The starting design was an antibody Fv set against a YigZ family protein from Eubacteriales, possibly a single domain of it. The binding changes described here came from a computer model judging predicted structures, and nothing was measured. Residues are numbered sequentially along each chain, not by an antibody convention.

Target: MEYLSLGNSVEHEIVIQKSRFIGLTYQVSEEEEIFVCLEDARERYPNATHYCYGAVIGLDGLIQRFSDDGEPGGTAGMPILQVLLQKGLKNVLLVVVRYFGGIKLGAGGLVRAYSRCAAETVSKAGIVKMILSSRGTVTINYNLLGSVEHFLRQTGIIIQNIAYGERVEIQLLTNFDWDALSGKLTDLCSGNLEIKRLDSIYYHWE

Starting design: VH: EVQLQQSGAELVKPGASVKLSCTASGFSLTDYSVHWVKQRPEQGLEWIGRINLADGKTKYDPKFQGKATITADTSSNTAYLQLSSLTSEDTAVYYCARGPQPRYWGQGTTLTVSS VL: DIVLTQSQKFMSTSVGDRVSVTCKASQNGSWLFAWYQQKPGQSPKALIYSISYRYSGVPDRFTGSGSGTDFTLTISNVQSEDLAEYFCQQAYGLIYTFGGGTKLEIK

Co-folded model of the target and the binder:
Amino acid sequence: MEYLSLGNSVEHEIVIQKSRFIGLTYQVSEEEEIFVCLEDARERYPNATHYCYGAVIGLDGLIQRFSDDGEPGGTAGMPILQVLLQKGLKNVLLVVVRYFGGIKLGAGGLVRAYSRCAAETVSKAGIVKMILSSRGTVTINYNLLGSVEHFLRQTGIIIQNIAYGERVEIQLLTNFDWDALSGKLTDLCSGNLEIKRLDSIYYHWE
Amino acid sequence: EVQLQQSGAELVKPGASVKLSCTASGFSLTDYSVHWVKQRPEQGLEWIGRINLADGKTKYDPKFQGKATITADTSSNTAYLQLSSLTSEDTAVYYCARGPQPRYWGQGTTLTVSS
Amino acid sequence: DIVLTQSQKFMSTSVGDRVSVTCKASQNGSWLFAWYQQKPGQSPKALIYSISYRYSGVPDRFTGSGSGTDFTLTISNVQSEDLAEYFCQQAYGLIYTFGGGTKLEIK
Repeated sequence: MEYLSLGNSVEHEIVIQKSRFIGLTYQVSEEEEIFVCLEDARERYPNATHYCYGAVIGLDGLIQRFSDDGEPGGTAGMPILQVLLQKGLKNVLLVVVRYFGGIKLGAGGLVRAYSRCAAETVSKAGIVKMILSSRGTVTINYNLLGSVEHFLRQTGIIIQNIAYGERVEIQLLTNFDWDALSGKLTDLCSGNLEIKRLDSIYYHWE
Repeated sequence: EVQLQQSGAELVKPGASVKLSCTASGFSLTDYSVHWVKQRPEQGLEWIGRINLADGKTKYDPKFQGKATITADTSSNTAYLQLSSLTSEDTAVYYCARGPQPRYWGQGTTLTVSS
Repeated sequence: DIVLTQSQKFMSTSVGDRVSVTCKASQNGSWLFAWYQQKPGQSPKALIYSISYRYSGVPDRFTGSGSGTDFTLTISNVQSEDLAEYFCQQAYGLIYTFGGGTKLEIK
């Protein structure tokens, strides 16, 4: 399972007719997060004229939200949302903050400004593929660490953490089949290990 | 300037209920969430929950579900924390704070539950 | 829920030193990662938001860093007024969790 999203949270500013338009990107997985992101945008850019946004939420992209926040209807929120939809992005909120510069842009000008700011902000953030990946732990005696670590690195499995206690606990992340990995680790350790599968997460591999 | 002014100290008996208040100035509850946080003597911080009037929702840490009720009154720009069925475990300082992280904190209200 | 572990409960240092307060999350959380300072008898004060951004008015000697599950608050050129307890905070599913705290003593 996979979906497209943004690789980085970024800020990007353009100036059109003395108005400042500042794009902010957020990774979101629930509609309730929109308000928290707007709180953050207000914290970073206080007293702006408008805090407009578009969001696509859920693996199926069915939750779509936007706001013009006092701009003329259809001139800000929908243009931002359309940029996200056209790029096939999911689990993304894009806020465009505007400080009015004293020169009115008209409805067509606003649509172009918000679309341009959104598109350039997406370009700056970069589009990535999020792949459903397995997390787990492997607990072994110290004498096995060298061979296990070597195997994990050779097969492209990410070692997220190594905890050194009475035994060594390795936290790992993989997009390979978990049962196959488990079997290979068991064979490598001659059964002298504990393997625990944790939750799966979406992860950008590169 | 952003300020959160909390109600005064409370001394209550076990089994009772109490309602603590937090009055915001310098921002509107329609624009920012208010969080409530508990700190027992010489202990760390425990998040209780938040209220957000813009989406009409509250959210609670599961261990405070049923214990705490967070409400707000936009006309007075005041948030409230109600605690029910008080026990000695509820003796603590209670803070309100403004989202998103939260950033701005009230001065705290000391609640003592004693028989 | 996310569990935040600050394995160092107490740290002792001297004025002018560089110290690092660590925080480990039980799983990846949201971008809502923050650091707080609480001086004796006072309310918590927000230092760092979104992992690495300082709030206005927070001295440059406070630096936040980290990714994934491992986070660090670094205090360079420690001052006597930095005597405090430091808490990390993370959110997951809009449930907020604090670390257990790290008390910093200044010799």

The Fv sat mainly on an acidic, helical face of the target. Heavy-chain Lys57 and Lys59 formed salt bridges with target Glu32, as did heavy-chain Arg98 and Arg103 with Glu43, while heavy-chain Ser33 hydrogen-bonded to Glu39. Light-chain Trp31 lay against target Tyr26, Cys37 and Asp40, and light-chain Tyr49 and Ser50 met Arg44. Each variant was built on, and compared with, the best design so far, called the incumbent.

With heavy-chain Asn52Asp, Gly99Tyr and Tyr104Lys, predicted binding fell sharply. Asn52 had rested on target Phe35, while Gly99 and Tyr104 had grazed Glu39 and Glu43. The variant could not be placed reliably, so a charge beside Phe35 or crowding at position 99 remained only possible causes.

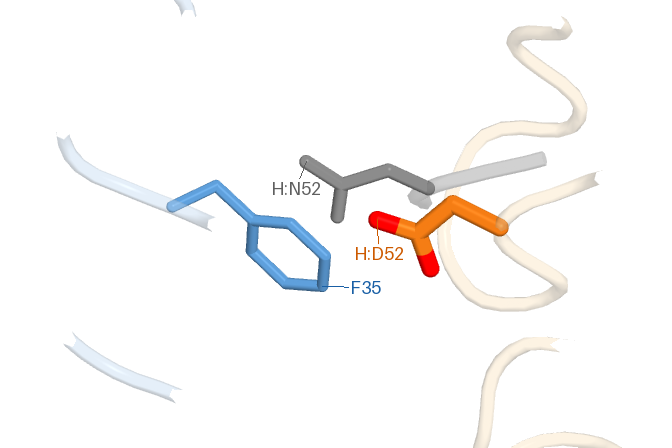
Heavy-chain Asn52Asp near target Phe35, with the old side chain gray, the new one orange and target residues blue. These views use one predicted model apiece and draw its polar contacts as dashes; the text counts only contacts that most of the models share.

Relative to the incumbent, light-chain Trp31Ser made the predicted interaction neither stronger nor weaker. Serine only brushed the target around Tyr26, giving up the tryptophan's packing. The pose shifted, and new light-chain contacts with target Gln160, Ile201 and Tyr203 may have offset the losses. The edit was not kept.

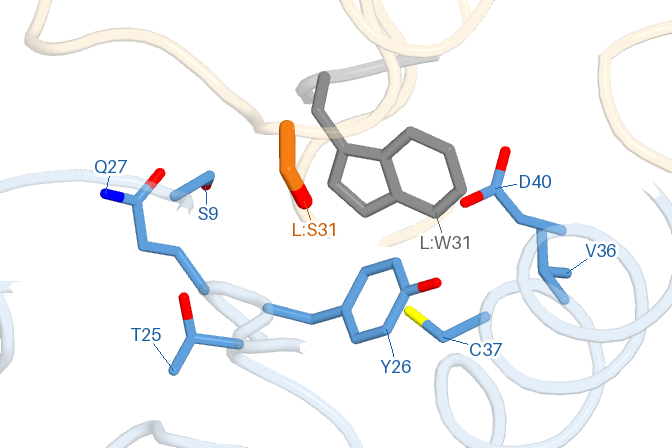
Light-chain Trp31Ser with target Tyr26, Cys37, Asp40 and neighbours.

Light-chain Trp31Glu with Tyr96Met was a probable impairment, and a large one. No dependable pose emerged. Since serine had been tolerated at position 31, losing the ring seemed an insufficient explanation. Glutamate may have been repelled by target Asp40, though replacing Tyr96, which had skimmed Val36, could also have mattered.

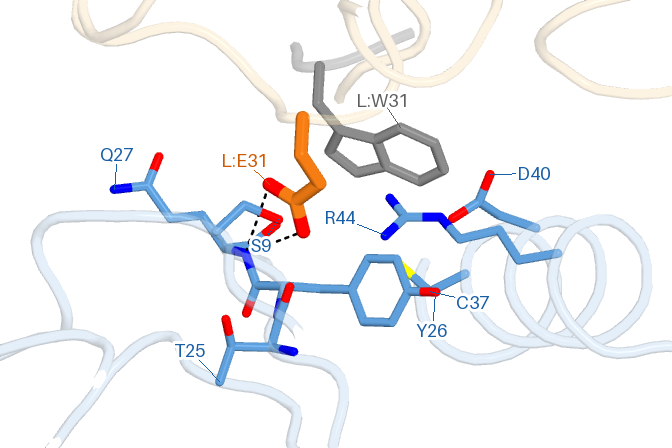
Light-chain Trp31Glu with target Tyr26, Cys37 and Asp40.

Heavy-chain Ser33Phe and Pro100Arg, with light-chain Tyr49Val, were expected to weaken binding greatly. The original residues had, respectively, hydrogen-bonded to target Glu39, lain against Glu39 and Asp40, and covered Arg44. With all three replaced and no trustworthy pose, the blame could not be divided.

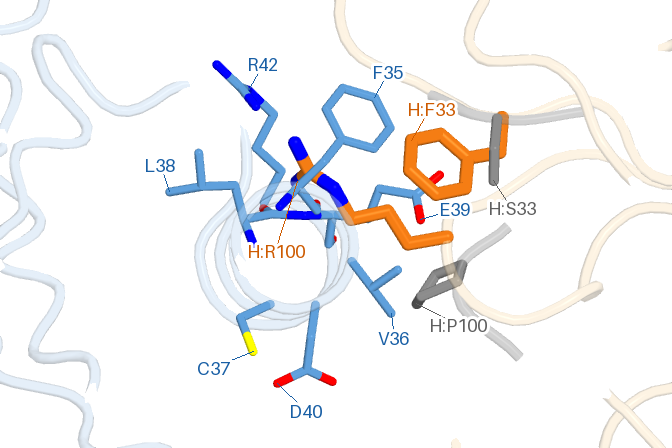
Heavy-chain Pro100Arg and Ser33Phe, laid onto the earlier pose, near target Phe35, Glu39 and Asp40.

For heavy-chain Thr30Asp and Tyr32Glu with light-chain Gly29Asn, the prediction was much stronger binding. Asn29 reached target Gln27, where glycine had made no lasting contact. Asp30 had no consistent partner, and Glu32 traded the tyrosine's packing on target Glu39 and Arg42 for an unpromising like-charge approach to Glu39.

The Fv also shifted. Heavy-chain Ser33 and Arg98 lost their bonds to Glu39 and Glu43, but heavy-chain Lys59 paired with target Glu30, heavy-chain Gln101 bonded to Asp40, and the light-chain Ser26 backbone bonded to Gln160. The gain may have come from this reseating, which no single edit could claim. This variant became the incumbent.

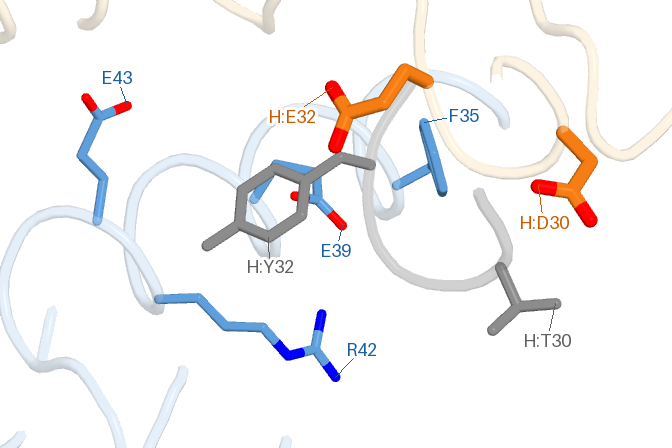
Heavy-chain Tyr32Glu and Thr30Asp near target Phe35, Glu39 and Arg42.

When heavy-chain Pro100Arg was combined with light-chain Tyr55Asp and Tyr92Arg, modelled binding dropped steeply. Arg100 made a salt bridge with target Glu43, but Asp55 abandoned the tyrosine's contact with that residue, and Arg92 lost the packing along Gln27, Val28 and Ser29. The heavy-chain Gln101 bond to Asp40 also went. The new charge pair apparently could not repay these losses.

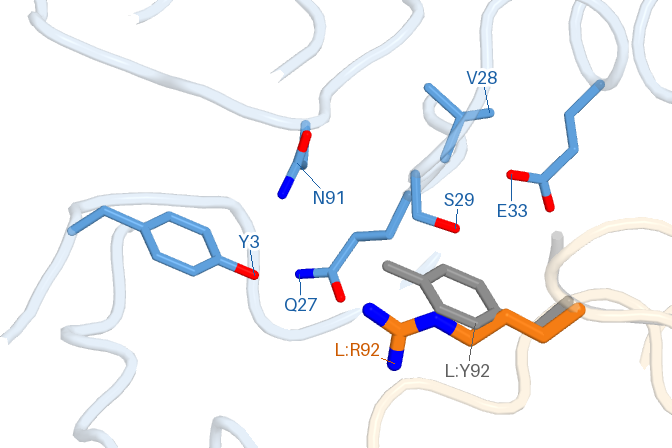
Light-chain Tyr92Arg with target Gln27, Val28, Ser29 and Glu33.

Compared with the incumbent, heavy-chain Gln101His made the predicted interaction stronger. Histidine preserved the hydrogen bond to target Asp40 and added packing against it. A flat, less flexible ring that could still donate a hydrogen bond plausibly suited this carboxylate better. The edit was carried forward.

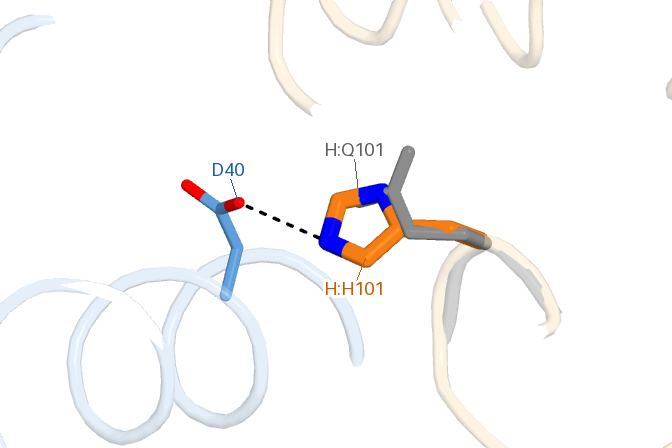
Heavy-chain Gln101His beside target Asp40.

Light-chain Leu94His was a probable impairment of considerable size. Leucine had nestled against target Glu32, Glu33 and Val36. Histidine hydrogen-bonded to Glu30 and, through its backbone, to Glu33, but left Glu32 and Val36. This site seemed to prefer nonpolar packing, including on the carbon stems of glutamates, over additional polar bonds.

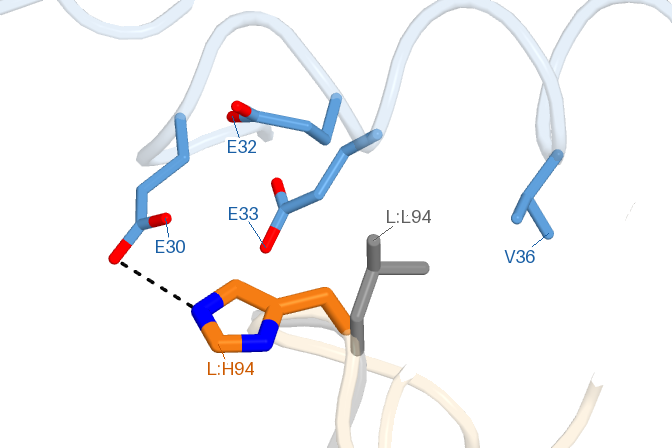
Light-chain Leu94His among target Glu30, Glu32, Glu33 and Val36.

Heavy-chain Asp31Thr with Ser33Asp was expected to improve binding. Thr31 still just grazed target Phe35, while Asp33 packed against that ring more fully than serine had. Moving a negative charge away from target Glu39 may have helped, but the contacts explained little. Both edits joined the incumbent.

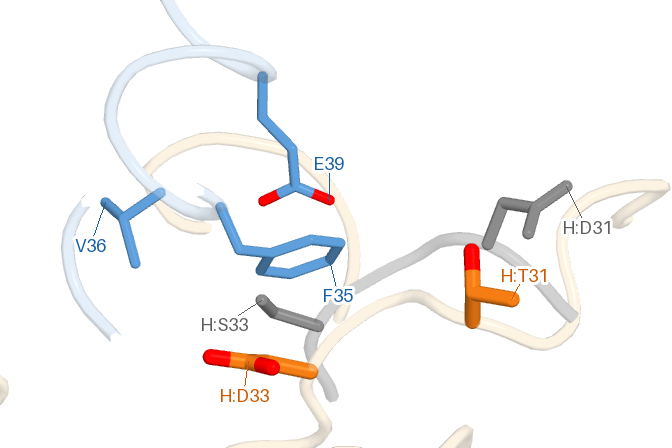
Heavy-chain Ser33Asp and Asp31Thr near target Phe35, Val36 and Glu39.

The model's estimate for light-chain Asn29Leu was far weaker binding. Asparagine had lain against target Gln27 and Met130, whereas leucine only brushed Ser9 and Gln27. Light-chain Ser30 gained hydrogen bonds, but light-chain Asn28 lost contacts with Tyr203 and His204, suggesting that Asn29 helped position its neighbour.

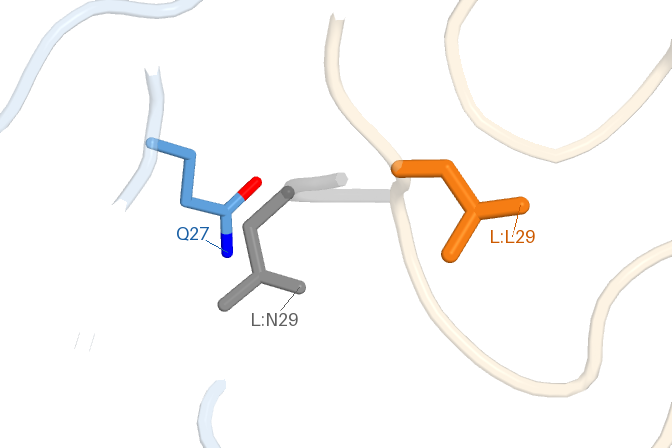
Light-chain Asn29Leu near target Gln27, with the old binder laid onto the new pose.

With light-chain Asn28Asp and Leu94Val, computed binding went down heavily. Asn28 had packed on target Tyr203 and His204 and hydrogen-bonded with the latter's side chain and backbone. Aspartate lacks the amide's hydrogen-bond donor, and valine might have fallen short of target Glu32 and Glu33. Without a reliable pose, neither explanation could be checked.

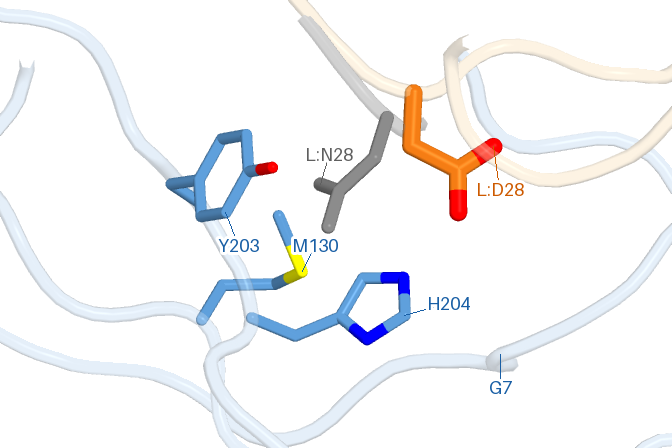
Light-chain Asn28Asp, laid onto the earlier pose, near target Met130, Tyr203 and His204.

Against the incumbent, light-chain Asn28Gln with Gly93Asn made the predicted interaction much weaker. The longer amide still packed on target Tyr203 and His204 but retained only part of the hydrogen bonding. Asn93 exchanged glycine's backbone bond to target Glu33 for a bond to Ser29, and adjacent Tyr92 slipped off Gln27 and Val28. Either loop may have been sensitive to extra bulk.

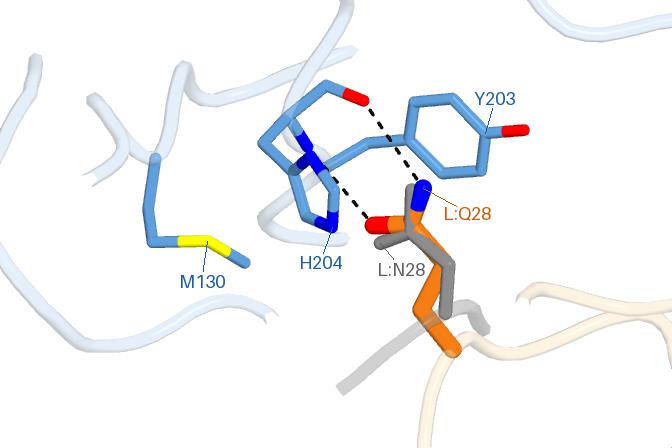
Light-chain Asn28Gln with target Met130, Tyr203 and His204.

Light-chain Tyr53Asn came out as a probable, and severe, impairment. Tyrosine had hydrogen-bonded to target Glu11 and packed against both Glu11 and Arg44. Asparagine scarcely reached Arg44, and light-chain Asn28 also lost bonds to His204. The site appeared to need both the ring's reach and its polar tip.

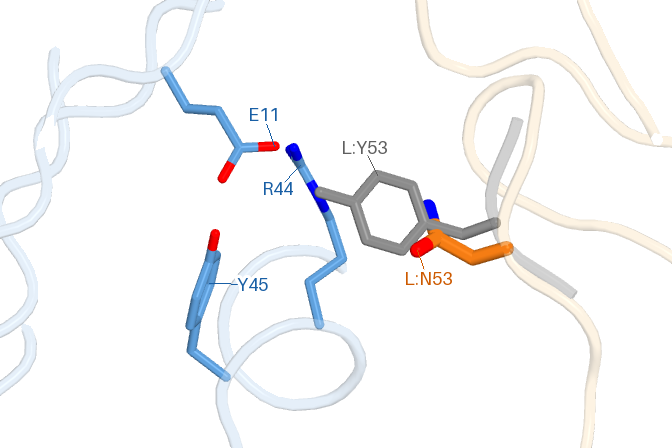
Light-chain Tyr53Asn with target Glu11, Arg44 and Tyr45.

Light-chain Asn28Ser, Asn29Thr and Tyr49Leu were expected to weaken binding substantially. Ser28 and Thr29 kept only glancing contact with target His204 and Gln27. Leu49 lost the tyrosine's packing on target Glu43 and Arg44 and its bond to the Glu43 backbone. Light-chain Tyr53 also let go of its bond to Glu11, so the damage was probably shared among sites.

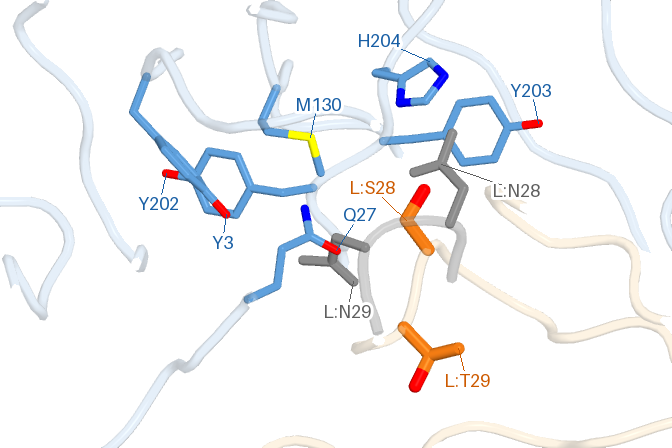
Light-chain Asn28Ser and Asn29Thr near target Gln27, Met130, Tyr203 and His204.

For light-chain Tyr55Lys with Tyr96Asn, the forecast was weaker binding. Despite its complementary charge, lysine hardly met target Glu43, on which tyrosine had rested. Asn96 lost a faint contact with Val36. Ring packing may have been worth more here than a flexible positive charge, though the edits were not separated.

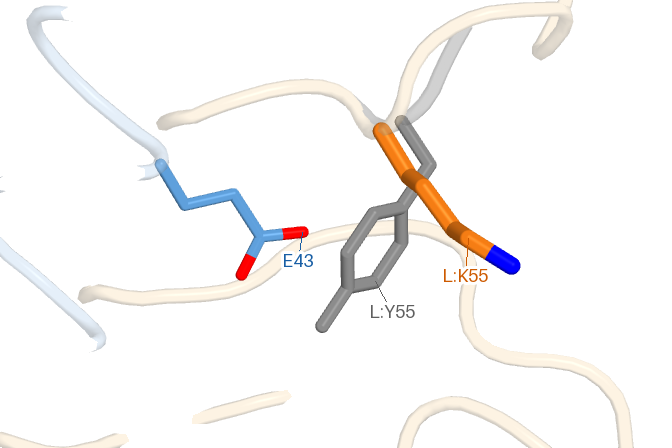
Light-chain Tyr55Lys beside target Glu43.

With heavy-chain Pro100Lys and light-chain Asn29Gly, predicted binding fell a long way. Lys100 lay against target Val36 and Glu39 without forming a salt bridge, and Gly29 replaced packing on Gln27 and Met130 with a backbone bond to Gln27. Heavy-chain His101 and Arg103 lost their bonds to Asp40 and Glu43, perhaps because proline had braced their loop.

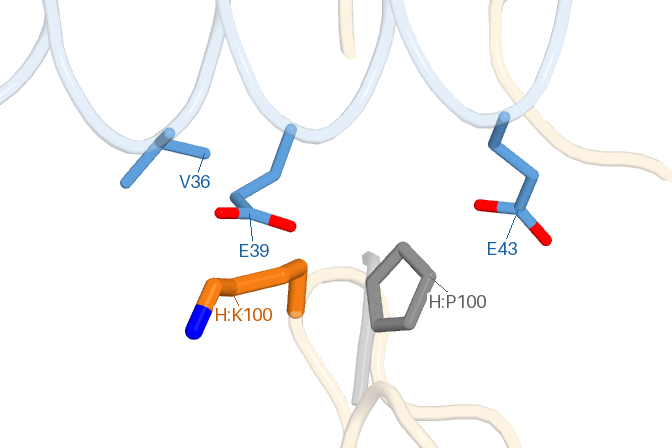
Heavy-chain Pro100Lys with target Val36, Glu39 and Glu43.

The best design overall carried heavy-chain Thr30Asp, Asp31Thr, Tyr32Glu, Ser33Asp and Gln101His, with light-chain Gly29Asn. It had a confidently modelled interface and was predicted to bind far better than the starting design.

Final design: VH: EVQLQQSGAELVKPGASVKLSCTASGFSLDTEDVHWVKQRPEQGLEWIGRINLADGKTKYDPKFQGKATITADTSSNTAYLQLSSLTSEDTAVYYCARGPHPRYWGQGTTLTVSS VL: DIVLTQSQKFMSTSVGDRVSVTCKASQNNSWLFAWYQQKPGQSPKALIYSISYRYSGVPDRFTGSGSGTDFTLTISNVQSEDLAEYFCQQAYGLIYTFGGGTKLEIK

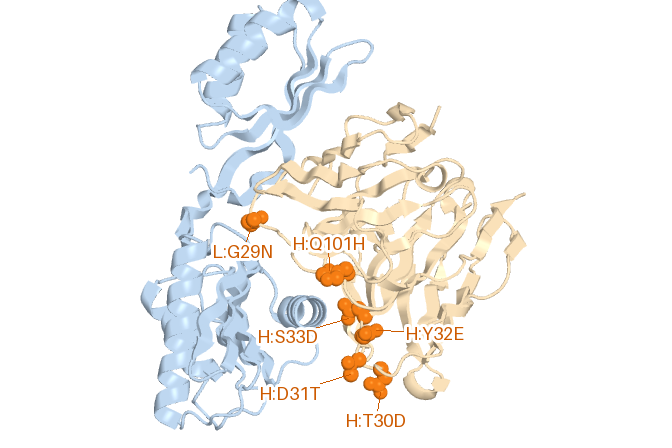
The whole final complex, with the target pale blue, the binder pale orange and side chains changed from the start as orange spheres.

On the target's acidic face and its adjoining loop, the predictions favored a packing hydrogen-bond donor, heavy-chain His101, at Asp40, and nonpolar light-chain Leu94 against Glu32 and Glu33. Heavy-chain Lys57, Lys59 and Arg103, never edited, supplied salt bridges to Glu32, Glu30 and Glu43. Beyond that face, the predictions favored short amides in the light chain, with Asn29 at target Gln27 and Met130 and Asn28 at Tyr203 and His204, as well as Tyr53 spanning Glu11 and Arg44.

Light-chain Tyr49, Tyr55, Tyr92 and Gly93 and heavy-chain Pro100 also looked worth keeping, although they, like Asn28, were only ever changed alongside other residues. The predictions argued against shrinking the contacting tyrosines, disturbing the asparagine pair, or giving up close packing for an extra hydrogen bond or positive charge simply because the target was acidic.